# Editing a nanobody against serine acetyltransferase

The target was serine acetyltransferase from Bacillota.

Target sequence: MKYDNKFKLFFKMLFRKHLIKKYNCSIGISAKVGNGLSTPHCFSIVIGKGVILGNNCTVFHNVTLGQNKDKYPIIGNNVIIYSGAKIIGNVRVGDNAIIGANAVVTKNVPKNAIVGGVPAKIIKYRGDKDGFY

Starting nanobody, numbered sequentially along the chain: QVKLEESGGGLVQAGRSLRLSCAASEHLDSFYKVGWFRQAPGKERESVAVIEVPLNRTSYADSVKGRFTISRDNAKKTLYLQMNSLKPEDTAVYYCAAQSPAGGFKVSWGQGTQVTVSS

All structures and outcomes described here were predicted by computation, and none was measured in an assay.

## F105E

The edit F105E, in the binder's CDR3, ranked far lower than its parent, the starting design. F105 had rested against target I98, G100, I114 and I123, and with glutamate there the nanobody could not be placed reliably. Burying a carboxylate among nonpolar residues strips away its water without supplying a partner, which probably explained the drop.

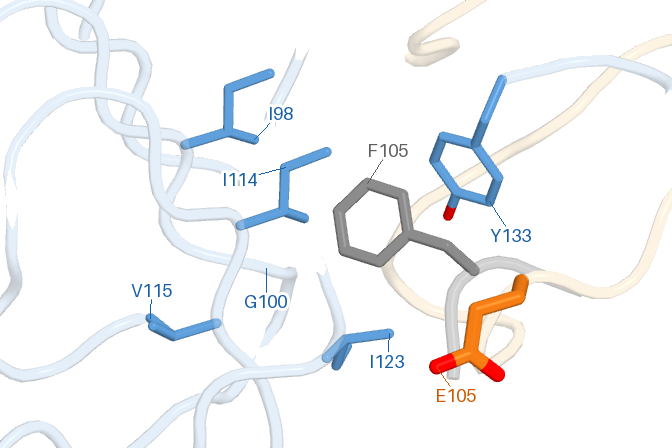
F105E near target I98, G100, I114 and I123, with the old side chain in gray, the new one in orange and the target's residues in blue. These views use one predicted model apiece and draw its polar contacts as dashes; some don't hold up in repeat predictions, and the text doesn't count them.

## K33R

K33R, in CDR1, ranked higher, and this variant became the parent. The lysine had leaned on target F132. Arginine kept that contact, reached target Y133 and formed a salt bridge with target D130, while binder V50 also met Y133. The charge was unchanged, so the benefit likely came from arginine's longer reach and flat guanidinium group, which can pair with a carboxylate while lying beside a ring.

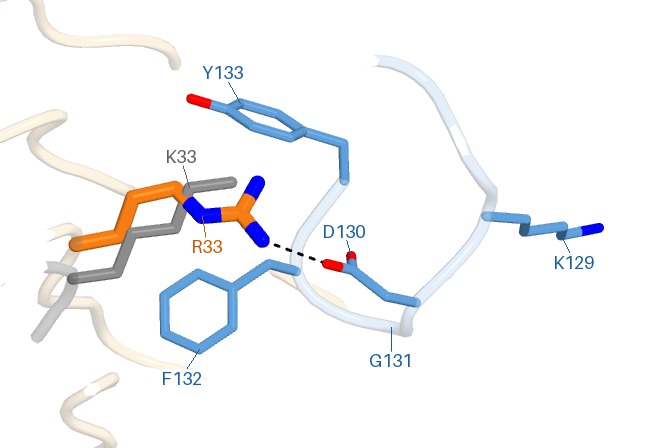
K33R beside target D130, F132 and Y133.

## P54A/Q99E/A102V

Combining P54A in CDR2 with Q99E and A102V in CDR3 gave a variant that ranked higher than the parent. Binder P54 had contacted target I80 and Y82, whereas alanine sat against F60 and I80. Binder E99 kept the glutamine's contact with target F132 and added a salt bridge to target K124, although it lay near the similarly charged D130. Binder V102 settled against target A101, which alanine had only grazed.

Elsewhere, binder Y32 gained contact with target I114 and binder L55 with target I80, while binder R33 came near the positive target K124. The new ion pair and fuller packing plausibly outweighed the repulsions, but no edit could be credited individually. All three were carried forward with K33R as the new parent.

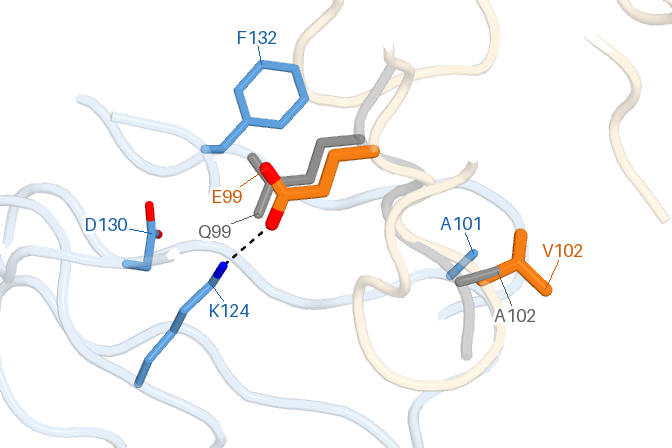
Q99E/A102V with target A101, K124, D130 and F132.

## L55P

With L55P in CDR2, the design ranked lower, and the edit was dropped. Leucine had lain against target I80, but proline found no lasting partner. Binder A54 also lost I80, although binder F105 picked up target Y82. Proline restricts the backbone and removes its amide hydrogen, so it may have reshaped the loop beyond the edited position.

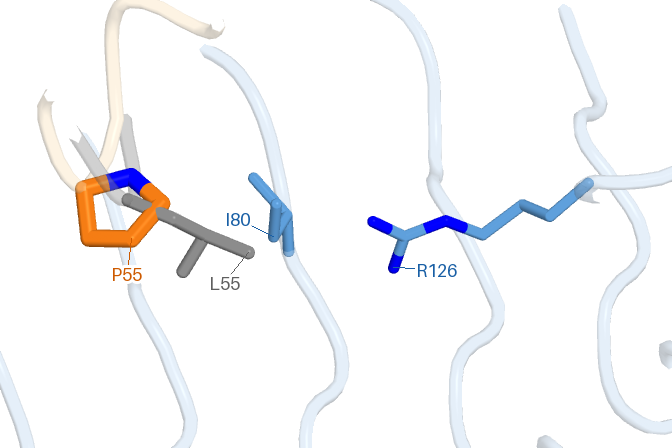
L55P alongside target I80 and R126.

## Y32L

The CDR1 variant Y32L ranked far lower than the parent. Tyrosine had contacted target I98 and I114, while leucine kept I98 and traded I114 for Y82. A nonpolar side chain was apparently not enough here. The tyrosine's flat ring, length or hydroxyl may have mattered, but the contacts did not show which.

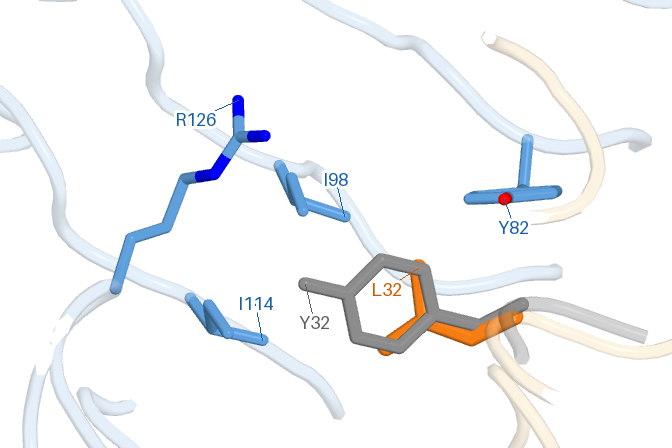
Y32L among target Y82, I98 and I114.

## L55R/E99Y/G104N

L55R in CDR2, together with E99Y and G104N in CDR3, ranked far lower. Binder R55 retained contact with target I80 and hydrogen-bonded to the backbone of target N56 and N78, but it lay near the positive target R126, as binder R33 now did too. Binder Y99 met target F132 and Y133 but gave up the salt bridge to K124. Binder N104, like the glycine before it, only brushed target I123.

The lost ion pair and crowded positive charges were plausible causes, though they could not be separated. New hydrogen bonds did not guarantee a higher rank.

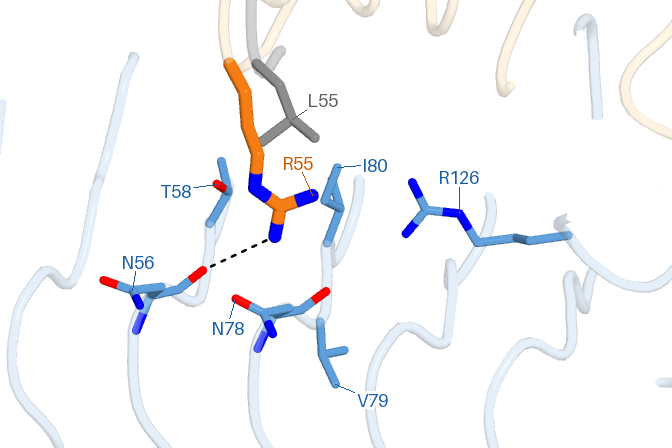
L55R with target N56, N78, I80 and R126.

## A54F

Placing a ring in CDR2 through A54F left the design ranked far lower. Alanine had fitted against target F60 and I80, whereas phenylalanine contacted P40, T58 and F60. Binder L55 lost target I80, and binder Y32 lost target I114. These wider losses suggested that the bulky side chain had pushed other parts of the nanobody out of position.

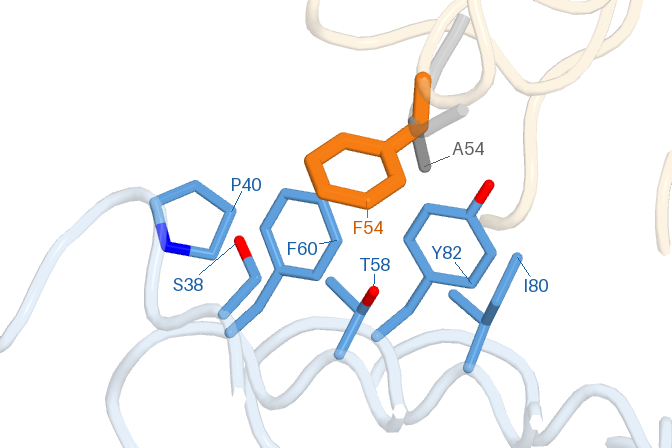
A54F near target P40, T58, F60 and I80.

## R33I

R33I, in CDR1, ranked far lower than the parent. Arginine had supplied the salt bridge to target D130 and contact with F132, and isoleucine made no consistent contact at all. Relief from the nearby positive charge of target K124 did not compensate. A short, branched, uncharged side chain probably lacked the reach that both lysine and arginine had offered.

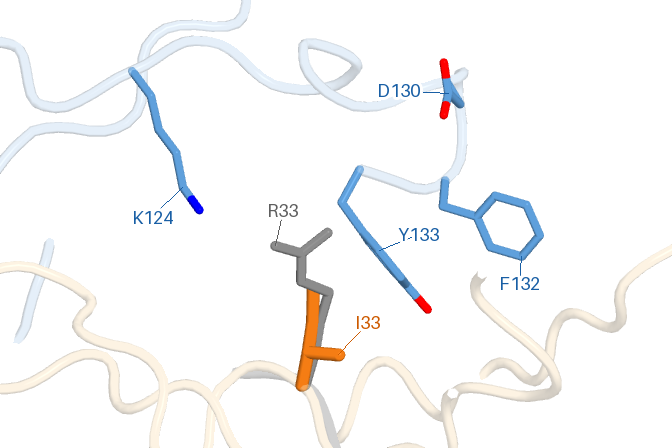
R33I beside target K124, D130 and F132.

## R57K/P101R/F105M

The variant with R57K in CDR2 and P101R/F105M in CDR3 ranked far lower. Binder R57 had been near the like charge of target R126, while lysine had no stable partner. Binder R101 preserved the proline's contact with target Y82 and its backbone hydrogen bond to target A101. Binder M105 still reached target I114 and I123 but no longer covered I98 and G100. That incomplete coverage was the most visible candidate for the drop, although the other edits could have contributed.

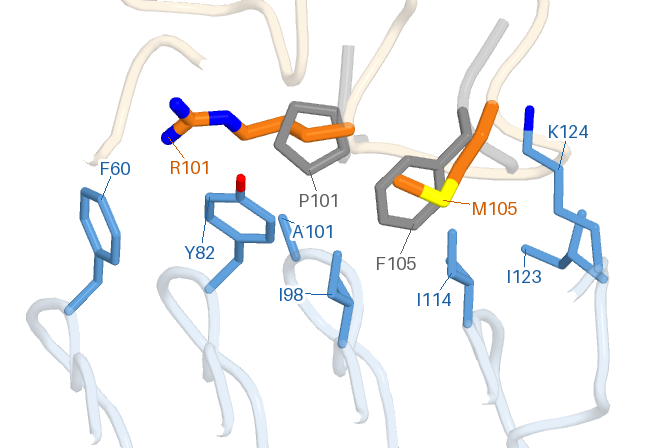
P101R/F105M with target Y82, I98, A101, I114 and I123.

## L55F/P101S/F105G

Joining L55F in CDR2 to P101S/F105G in CDR3 produced a variant that ranked far lower. In the parent, these positions had respectively engaged target I80, target Y82 and A101, and the isoleucine patch around target I114. No dependable arrangement of the new complex emerged. Glycine removed the whole side chain at binder position 105, a likely cost that this combination did not isolate.

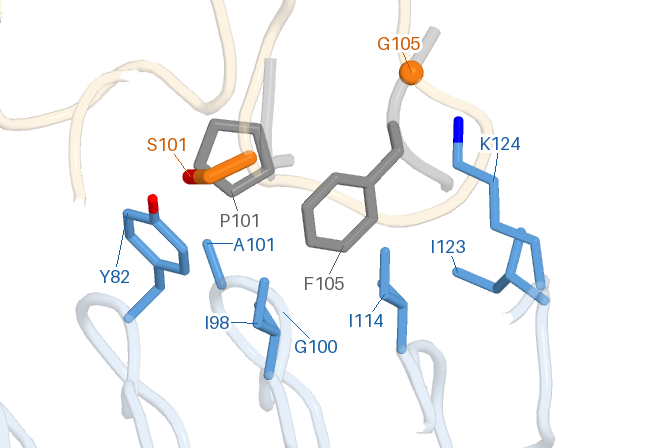
P101S/F105G near target Y82, I98, A101, I114 and I123.

## P101S

On its own, the CDR3 edit P101S ranked about level with the parent and was not kept. Serine retained the contact with target Y82 and the hydrogen bond to target A101, though binder F105 lost touch with target I123. That bond joined backbone atoms, which may explain why it did not need proline. The result pointed toward L55F, F105G or their combination with serine as the source of the preceding drop.

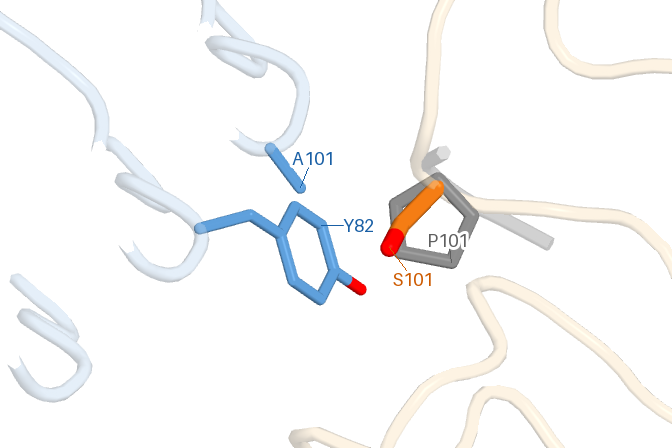
P101S next to target Y82 and A101.

## V34L

V34L, in CDR1, made little difference to the ranking, and the parent stayed. Valine and leucine both merely skimmed target F132. With so little interface involved, exchanging similar nonpolar side chains presumably had little to gain or lose.

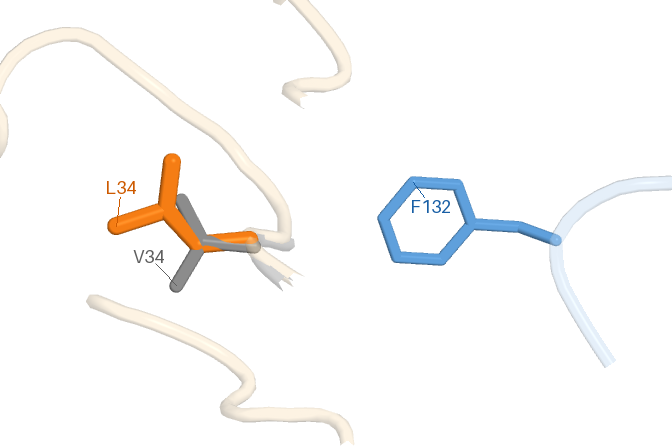
V34L and target F132.

## A97G

The CDR3 variant A97G ranked about the same as the parent and was not adopted. Alanine's methyl group had pressed against target F132, while glycine made only marginal contact. Binder R33, F37, V50, E99 and V107 also surrounded that ring, which may have made the methyl dispensable.

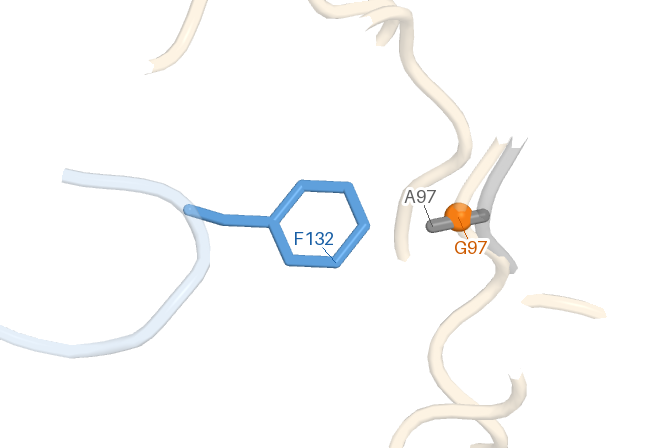
A97G beside target F132.

## L55V/R57K/G104M

L55V/R57K in CDR2 with G104M in CDR3 ranked on a par with the parent, which was retained. Binder V55 only grazed target T58 and I80, binder K57 no longer sat near target R126, and binder M104 made firmer contact with target I123 than glycine had.

The effects may have been small or may have cancelled. Weakening the I80 contact was tolerated here, consistent with the idea that L55P had suffered partly from proline's effect on the loop.

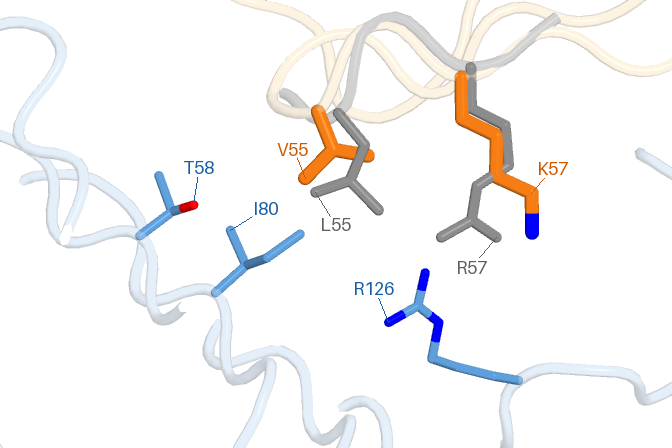
L55V/R57K with target T58, I80 and R126.

## Y32R/P101F/F105I

With Y32R in CDR1 and P101F/F105I in CDR3, the nanobody ranked far lower. Its placement was too uncertain for new contacts to be read. Binder Y32 and F105 had shared target I98 and I114, so replacing both rings probably disrupted the packing there. The effect of a large ring at binder position 101, previously against target Y82, remained unknown.

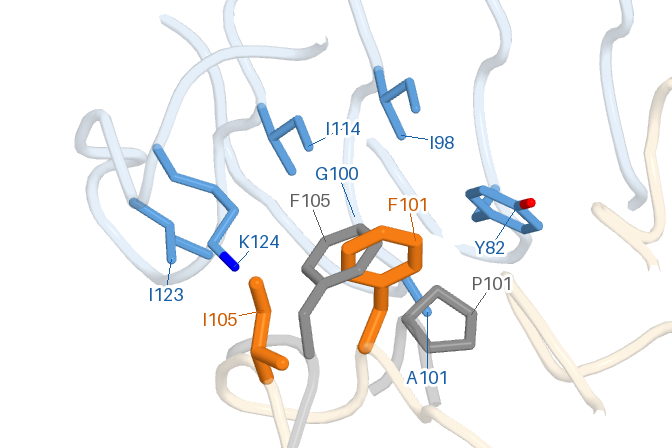
P101F/F105I among target Y82, I98, A101, I114 and I123.

## V34I/S59D/F105H

V34I/S59D/F105H, with one edit in each CDR, ranked far lower than the parent. Binder I34 stayed at the fringe of target F132, and binder D59 lost the serine's faint contact with target Y133. Binder H105 contacted target I114 and K124, leaving I98, G100 and I123. Histidine is smaller and more polar than phenylalanine and likely suited this patch poorly, though a cost from the other edits could not be excluded.

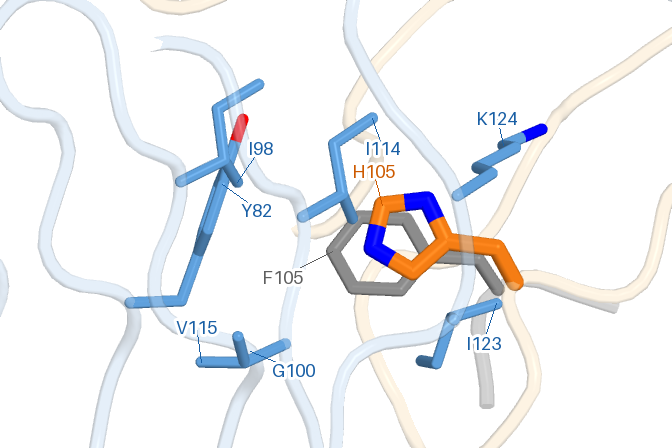
F105H near target I98, G100, I114, I123 and K124.

## Y32L/F105Y/V107I

Y32L in CDR1 combined with F105Y/V107I in CDR3 ranked far lower. Binder Y32 and F105 had covered the target's isoleucine patch, and binder V107 had adjoined target F132, but the variant yielded no trustworthy bound structure. Y32L alone had already caused a large drop, so this result said little about F105Y or V107I individually.

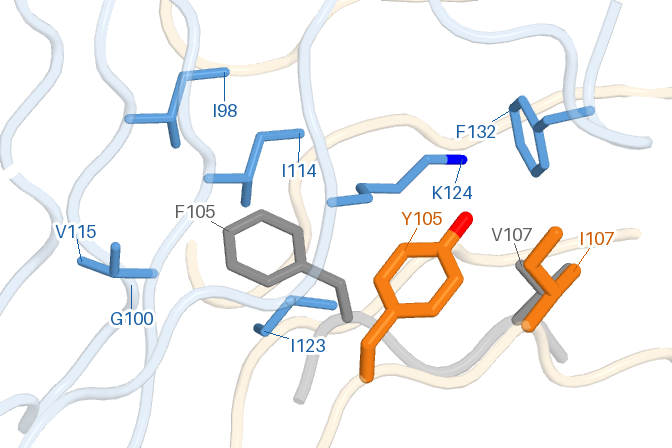
F105Y/V107I with target I98, I114, I123 and F132.

## K33R/P54A/Q99E/A102V

The best design overall carried K33R/P54A/Q99E/A102V. It ranked far higher than the starting nanobody, and its interface was predicted with confidence.

Final sequence: QVKLEESGGGLVQAGRSLRLSCAASEHLDSFYRVGWFRQAPGKERESVAVIEVALNRTSYADSVKGRFTISRDNAKKTLYLQMNSLKPEDTAVYYCAAESPVGGFKVSWGQGTQVTVSS

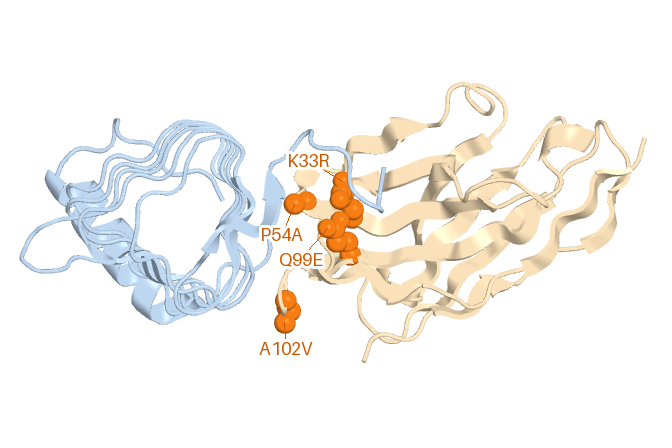
The whole final complex, with the target in pale blue, the binder in pale orange and the side chains of K33R/P54A/Q99E/A102V as orange spheres.

## What the predictions favored

The predictions favored aromatic side chains at binder Y32 and F105, covering the nonpolar target patch formed by I98, G100, I114 and I123. Y32L and F105E were each very costly alone. Every other variant that replaced F105 also ranked far lower, though always with additional edits.

Around target F132, they favored nonpolar contacts from binder F37, V50 and V107, bordered by complementary charges. Binder R33 paired with target D130, binder E99 with target K124, and the unedited binder E52 with target R126. Arginine at position 33 had the clearest support, outranking lysine and isoleucine in single edits.

Near target F60 and I80, the preferred design had a small residue at binder position 54 and leucine at 55. At target A101, it had valine at binder position 102 and a backbone hydrogen bond from position 101, where proline and serine served about equally. Binder positions 34 and 97 tolerated modest changes.

The predictions argued against a large ring at binder position 54, proline at 55, a short nonpolar residue at 33, a negative charge at 105, and giving up the rings that covered the target's isoleucines.